The target is a DUF739 family protein from Eubacteriales: MSNEICFNYDKLKGKIKEKCDTHSNFAKQMGWSTTTMTAKINNSSDFSQSEIFKAVDILGLNTADISTYFFTPKV

The starting binder is a nanobody, numbered sequentially along its chain: EVQLVESGGGLVQAGGSLRLSCAASGFTSTILNTDWYRQAPGKQRVVVASINSDGSTYYSNSVKGRFTISRDNAKNTVYLQMNSLKPEDTAVYYCAARTLDEATRRFSQYWGQGTQVTVSS

In silico complex, binder last:
Amino acid sequence: MSNEICFNYDKLKGKIKEKCDTHSNFAKQMGWSTTTMTAKINNSSDFSQSEIFKAVDILGLNTADISTYFFTPKV
Amino acid sequence: EVQLVESGGGLVQAGGSLRLSCAASGFTSTILNTDWYRQAPGKQRVVVASINSDGSTYYSNSVKGRFTISRDNAKNTVYLQMNSLKPEDTAVYYCAARTLDEATRRFSQYWGQGTQVTVSS
Repeated sequence: MSNEICFNYDKLKGKIKEKCDTHSNFAKQMGWSTTTMTAKINNSSDFSQSEIFKAVDILGLNTADISTYFFTPKV
Repeated sequence: EVQLVESGGGLVQAGGSLRLSCAASGFTSTILNTDWYRQAPGKQRVVVASINSDGSTYYSNSVKGRFTISRDNAKNTVYLQMNSLKPEDTAVYYCAARTLDEATRRFSQYWGQGTQVTVSS
């Protein structure tokens, strides 16, 4: 839909550090390569709906907070 | 029936103000965020302001300090207060809401029909 919006993932990165210690550990749980992890966090590829819910499950997020973690626009 | 209805657009002189409203009705799913987009003639639709369910806000650099997004939960309405308007703010303004159906784990996005804002020099 909004192909030109980049998202600010700072809060997501903080949660990844809290729950998984490293981006690499989180990527392993997501089933991603390091290249895929970098592309997601740097806005080179979007999170799909299924990827968002897998991340929610891995990180123990409340669904009410999904927009804060995944849909905060980047300045 | 799910609806987003924008209002408050119009013609205004440069330096003036307008307040846009986005009234939401018929939503049974959780609203995760509400955004204001604008589309100038011949340009792509771009986000100008966003408010998340926790109340945190975002503004594009072009409107930061001049526009304020807010929400009245009792009225299910999101506002965009637009101050110090410039001719380059001329566009159709759209509100959009992203929702989550927790039972089915489905996101949806709904759009209003748009309201025209024209800022004359």

All structures and binding outcomes here are predictions from modelled interfaces, not measurements.

## Trial 1: N33R and R106M

Binder N33, in CDR1, rests against target S67, while binder R106, in CDR3, only grazes target Q49. Together, N33R and R106M are expected to reduce affinity. No reliable binding pose emerges, so neither mutation can be singled out. The starting sequence remains the working design.

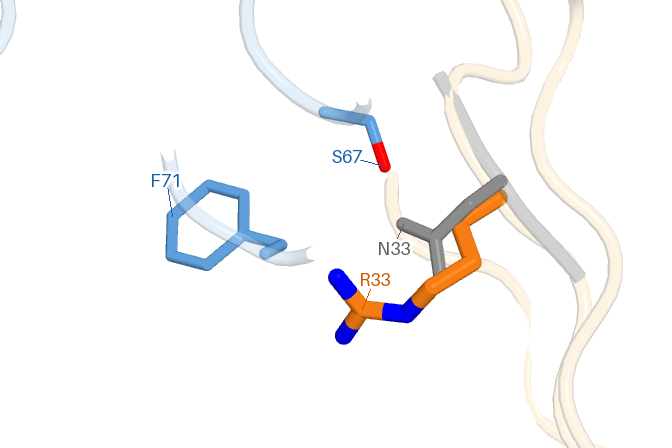
N33R near target S67 and F71, with the old side chain gray, the new one orange and target residues blue. Here and below, any dashes link polar atoms that lie close in one sampled model; the discussion ignores those that don't recur across predictions.

## Trial 2: N52S, R98H and A103S

In CDR2, binder N52 contacts target S67 and hydrogen-bonds to target T72. In CDR3, R98 lies against target F71, and A103 has no consistent partner. The expected effect of the three mutations is reduced affinity. The variant cannot be placed with confidence, though the shorter side chains at 52 and 98 may fail to reach their partners.

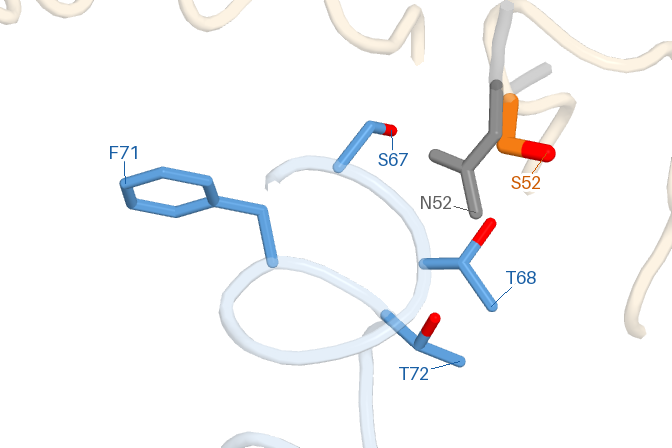
N52S beside target S67, T68, F71 and T72.

## Trial 3: N33L, R105V and F107N

Binder N33 touches target S67. In CDR3, R105 lies against target F53 and forms a salt bridge with target D57, while binder F107 nestles among target Q49, I52, F53, I66 and F71. Replacing all three is expected to reduce affinity. The new pose is uncertain, but removing both a charge pair and an aromatic ring from a largely nonpolar site is a plausible cause.

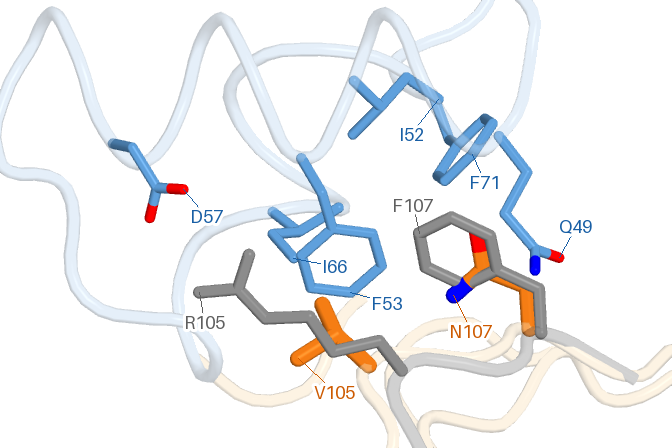
F107N and R105V laid onto the earlier pose, with target Q49, I52, F53, D57, I66 and F71.

## Trial 4: S53G, D54G and R106K

In CDR2, binder S53 hydrogen-bonds to the backbone of target A64, and binder D54 to target T68. Binder R106 skims target Q49. This combination is expected to enhance affinity, and it becomes the working design.

The pose shifts. The backbone of binder G53 bonds to target S67, while binder G54 and K106 make only marginal contact. Binder L32 gains packing against target S67 and F71, and binder S50 against target I5, although binder N33, Y37 and N52 give up some packing. The glycines may let CDR2 settle into a closer fit, but no mutation is tested alone.

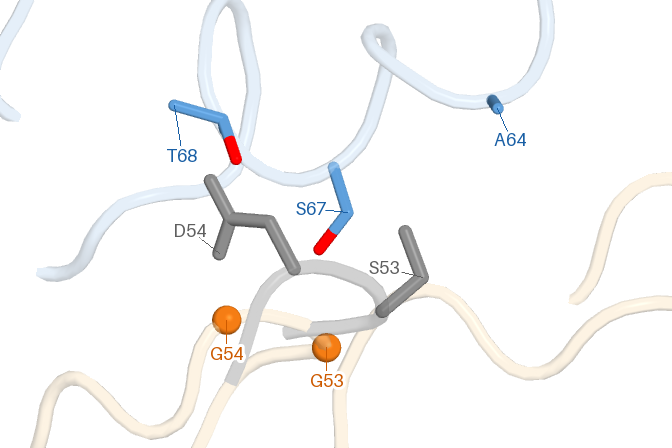
S53G and D54G with target A64, S67 and T68.

## Trial 5: N52Y

Binder N52 now sits against target F71 and P73, hydrogen-bonding to the F71 backbone and to target T72. Tyrosine here is expected to reduce affinity. It contacts target S67 instead, and binder G53 loses its bond to that residue. The small amide probably suits a polar niche whose geometry a bulky ring cannot match.

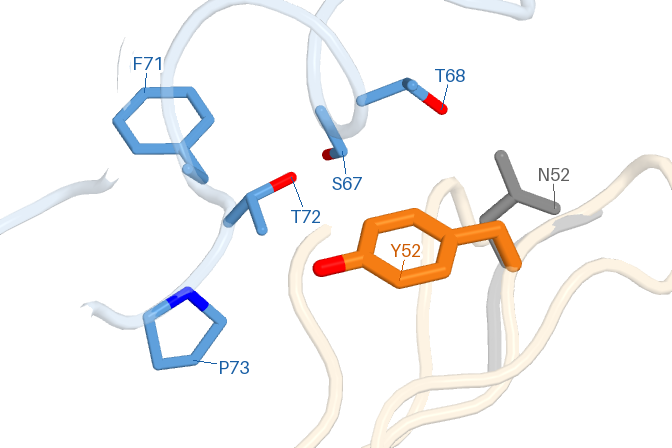
N52Y with the old binder laid onto the new pose, near target S67, F71, T72 and P73.

## Trial 6: S56N, R98V and R105F

Binder S56, in CDR2, touches target P73; binder R98 meets target F71; and binder R105 engages target F53 and D57. A large reduction in affinity is expected from these mutations. There is no dependable pose to explain it, although phenylalanine cannot replace arginine in a salt bridge.

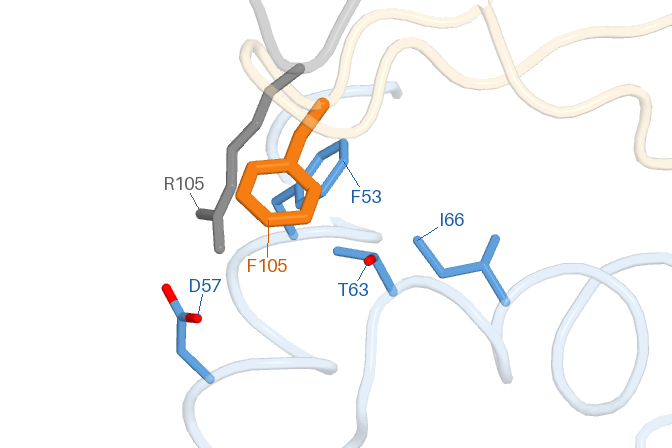
R105F laid onto the earlier pose, with target F53, D57, T63 and I66.

## Trial 7: T30I and Q109K

Neither binder T30, in CDR1, nor Q109, in CDR3, contacts the target consistently. The pair of mutations is expected to enhance affinity, and both join the working design. Binder K109 forms a salt bridge with target E4, which also gains a hydrogen bond and packing from the binder's framework residue Y37. Binder I30 just reaches target T63. The new charge pair is a likely contributor, though its effect is not isolated.

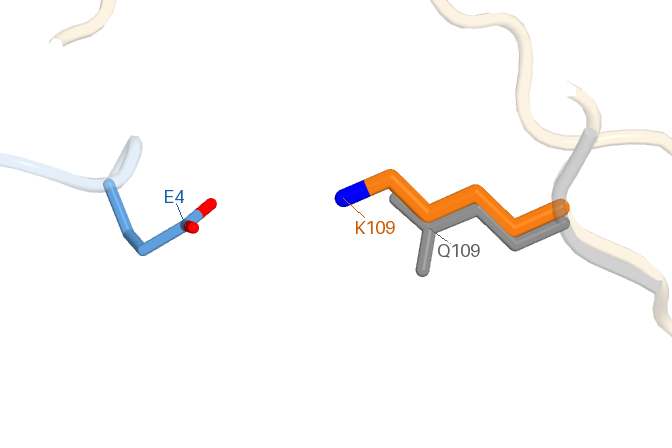
Q109K with target E4.

## Trial 8: Y58Q

The ring of binder Y58, in CDR2, lies against target I5 and P73. Exchanging it for glutamine is expected to reduce affinity. Q58 keeps target P73 and bonds to the backbone of target K74, but leaves I5. Binder Y37 also loses its packing with target E4, and binder V47 its backbone bond to target N3. The new hydrogen bond apparently cannot repay these losses.

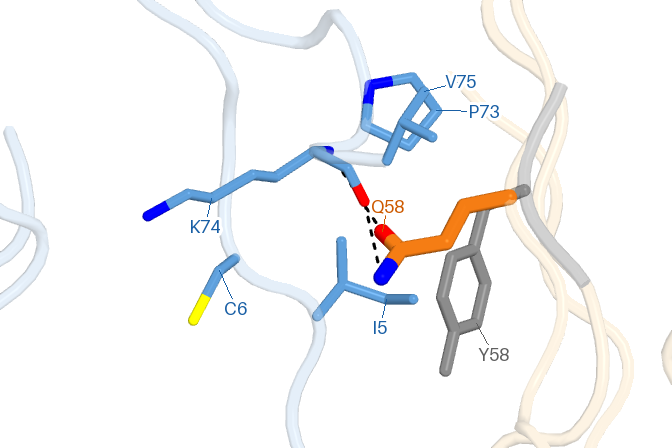
Y58Q among target I5, P73, K74 and V75.

## Trial 9: R98P, F107I and K109E

Binder R98 contacts target F71, binder F107 fills the nonpolar site beside it, and binder K109 pairs with target E4. These mutations are expected to reduce affinity sharply. No trustworthy pose results, and each could do harm: proline constrains the backbone, isoleucine lacks the broad ring, and glutamate could repel E4.

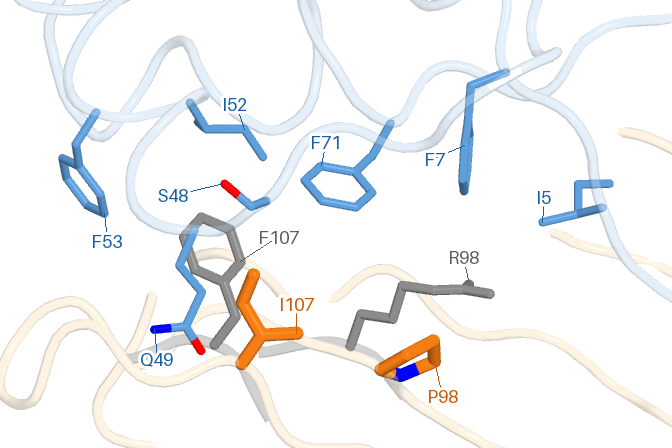
F107I and R98P laid onto the earlier pose, with target F7, Q49, I52, F53 and F71.

## Trial 10: N33I

In the working design, binder N33 only brushes target F7 and F71. Isoleucine in its place is expected to enhance affinity and is carried forward.

I33 packs against target F71 and P73. Binder V47 gains contact with target I5, and the binder R105 backbone bonds to target Q49. In exchange, binder S56, R98 and F107 lose packing with target P73, F71 and I66, respectively. This lone mutation earns the credit, probably because a branched hydrocarbon complements phenylalanine and proline rings better than a polar amide does.

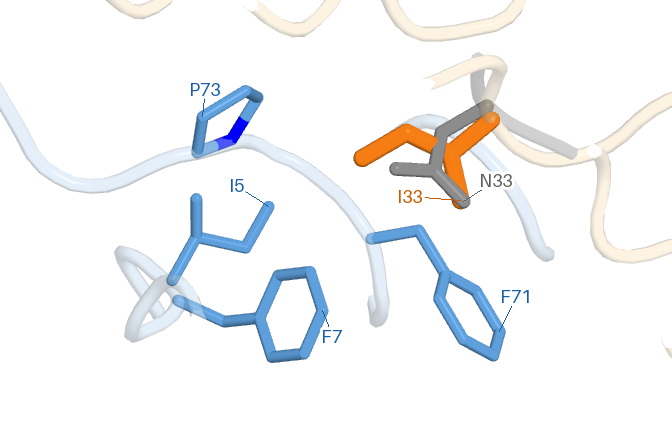
N33I with target I5, F7, F71 and P73.

## Trial 11: N52Y alongside I33

Binder N52 still contacts target F71 and P73 and bonds to the F71 backbone and target T72. In this setting, tyrosine is expected to reduce affinity greatly. Its ring meets target F7, F71 and P73, but the hydrogen bonds vanish and the pose shifts, weakening the contacts of binder L32, I33 and Y37. Aromatic packing seems a poor substitute for well-placed polar bonds here.

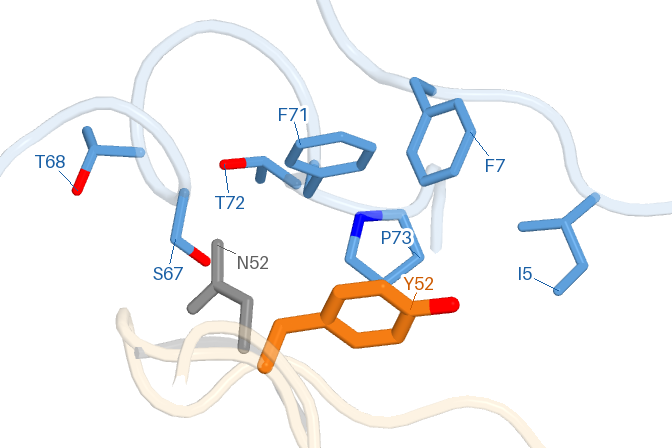
N52Y among target F7, F71, T72 and P73.

## Trial 12: G53T, E102G and R105G

Binder G53 bonds through its backbone to target S67. In CDR3, E102 touches and hydrogen-bonds to target T63, and R105 engages target Q49, F53 and D57. Reduced affinity is the expected result of changing all three. Binder T53 adds a bond to S67, but G102 has no lasting contact and G105 keeps only its backbone bond to Q49. Losing both long side chains probably outweighs the gain.

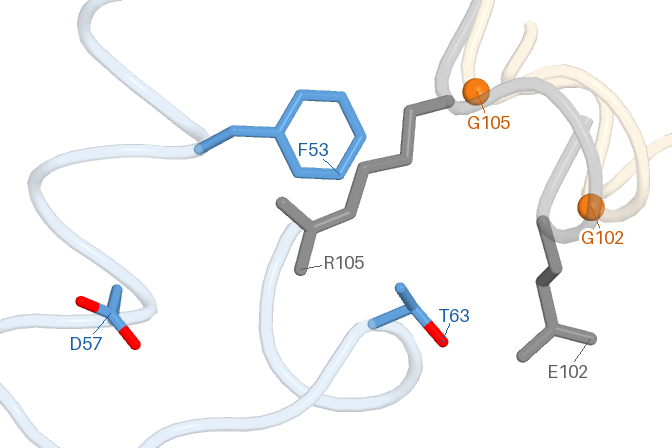
R105G and E102G with target F53, D57 and T63.

## Trial 13: S50G and N52G

Binder S50, in CDR2, lightly touches target I5 and P73, while binder N52 holds its bonds to target F71 and T72. Glycine at both positions is expected to reduce affinity. G50 remains marginal, G52 makes only glancing contacts, and binder Y58 loses packing with target P73. Binder G53 gains a backbone bond to target F71, apparently too little to replace the amide.

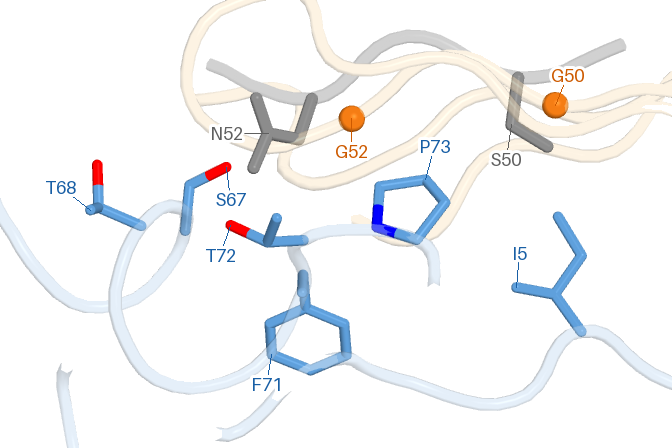
N52G and S50G near target I5, F71, T72 and P73.

## Trial 14: I33N and E102R

Binder I33 rests on target F71 and P73, and binder E102 bonds to target T63. The two mutations are expected to reduce affinity. N33 returns to slight contact with target F7 and F71, and R102 finds no stable partner. Binder S56, R98 and F107 recover their earlier packing, which seems insufficient compensation.

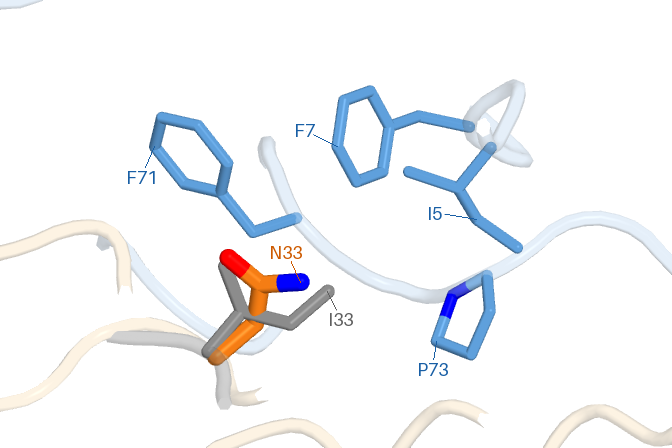
I33N with target I5, F7, F71 and P73.

## Trial 15: S50E and F107V

Binder S50 skims target I5 and P73, whereas binder F107 fits against target Q49, I52, F53 and F71. This pair is expected to reduce affinity by a wide margin. E50 packs more closely with its partners, but V107 retains only Q49, and the binder framework loses bonds to target N3 and E4. Valine is probably too small for the site, though the added charge at 50 may also matter.

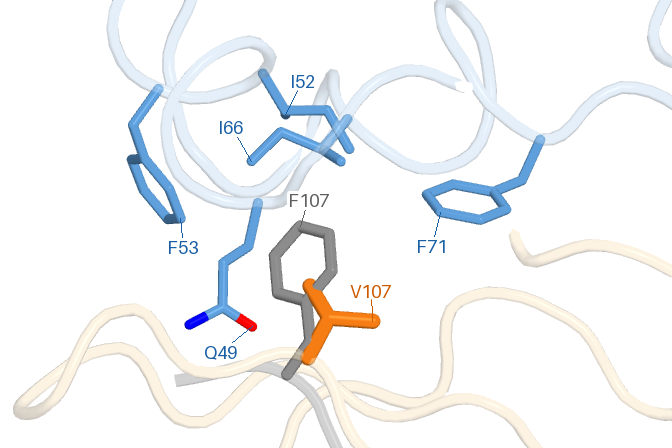
F107V among target Q49, I52, F53, I66 and F71.

## Trial 16: G53N, G54Y and R105L

Binder G53 bonds to target S67, binder G54 grazes target S67 and T68, and binder R105 engages target Q49, F53 and D57. The expectation for this set is strongly reduced affinity. N53 and Y54 make much the same contacts as the glycines, and L105 keeps Q49 and F53 but loses the salt bridge. That loss may be responsible, as may strain from replacing the loop glycines.

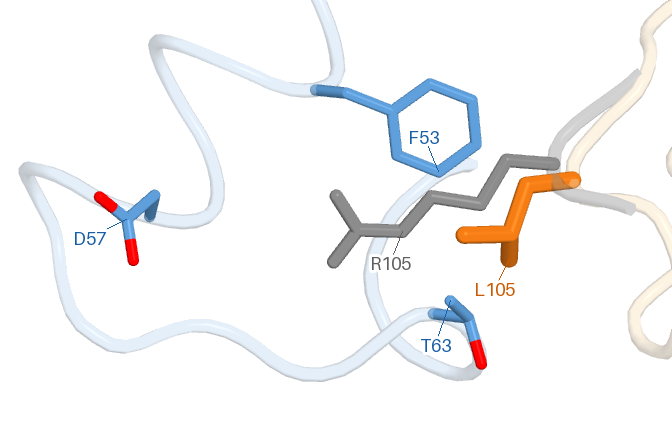
R105L with target F53, D57 and T63.

## Trial 17: N52F, S56D and R105L

Binder N52 bonds to target F71 and T72, binder S56 lies at the edge of target T72 and P73, and binder R105 pairs with target D57. Mutating them together is expected to reduce affinity severely. The pose is unresolved, but neither F52 nor L105 has a side chain capable of the polar interactions it replaces.

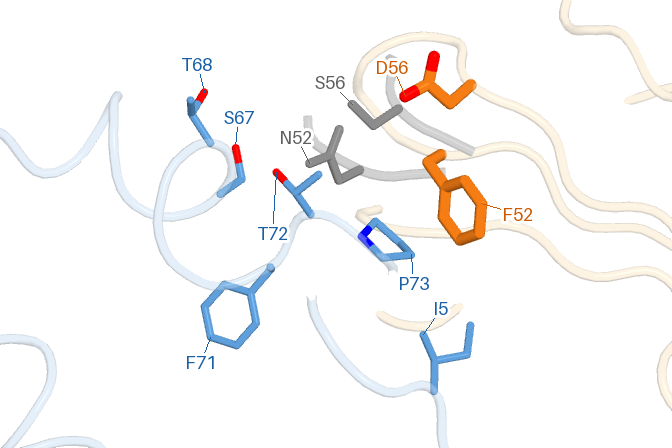
N52F and S56D near target S67, F71, T72 and P73.

## Trial 18: I30T, I33N and K106R

These mutations restore three starting residues. Binder I33 packs against target F71 and P73, while binder I30 and K106 merely brush target T63 and Q49, respectively. The reversions are expected to reduce affinity. T30 loses its faint contact, R106 stays marginal, and N33 gives up the close packing. Given trial 10, position 33 is the likeliest cause.

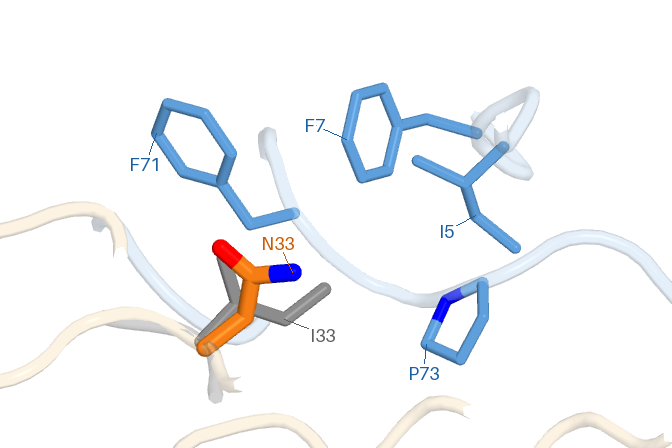
The I33N reversion beside target I5, F7, F71 and P73.

## Trial 19: L100W

Binder L100, in CDR3, sits against target F53 and T63. Enlarging it to tryptophan is expected to reduce affinity. W100 keeps both partners, but binder F107 trades target F53 for I66, and binder R105 loses its backbone bond to target Q49. The larger side chain may crowd its neighbours in the loop.

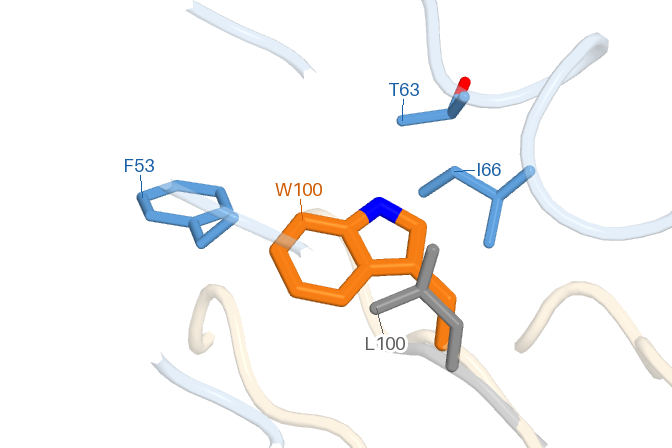
L100W with target F53, T63 and I66.

## The resulting design

The best design overall comes from trial 10 and carries T30I, N33I, S53G, D54G, R106K and Q109K. Together these are expected to enhance affinity greatly over the start, although the modelled interface is only moderately confident.

Its sequence is: EVQLVESGGGLVQAGGSLRLSCAASGFTSIILITDWYRQAPGKQRVVVASINGGGSTYYSNSVKGRFTISRDNAKNTVYLQMNSLKPEDTAVYYCAARTLDEATRKFSKYWGQGTQVTVSS

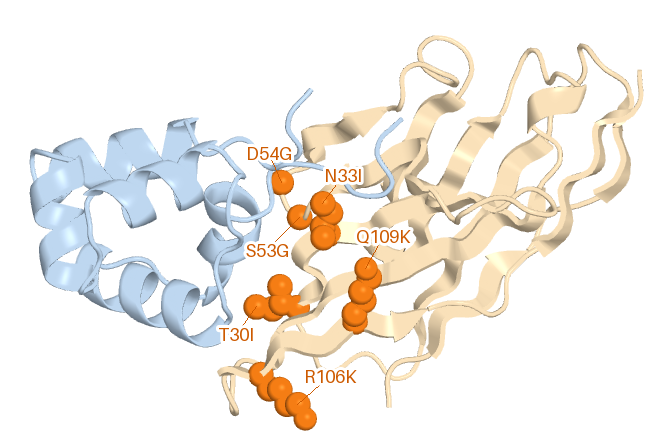
The whole final complex, with the target pale blue, the binder pale orange and side chains that differ from the start as orange spheres.

## What this target wants from a binder

The predictions favor nonpolar side chains of fitting size on the target's hydrophobic surfaces. Binder F107 supplies a ring for target I52, F53 and F71, with a moderately sized leucine at binder 100 beside it. Binder L32 and I33 cover target F71, and binder Y58 spans target I5 and P73.

Around this packing, they favor specific polar partners: binder N52 for target T72 and the F71 backbone, binder R105 for target D57, and binder E102 for target T63. The binder's framework residues Y37, Q44, V46 and V47 hold the target's N3 to I5 segment. Glycines at binder 53 and 54 and lysine at 109 also appear helpful, though support for these, as for 102, 105 and 107, comes only from combined mutations.

The predictions disfavor replacing binder N52 with either a ring or a smaller residue, enlarging L100 to tryptophan, or exchanging Y58 for glutamine. Every variant that shrinks F107 or removes the charge of R105 is also expected to lose affinity, even when it gains contacts elsewhere.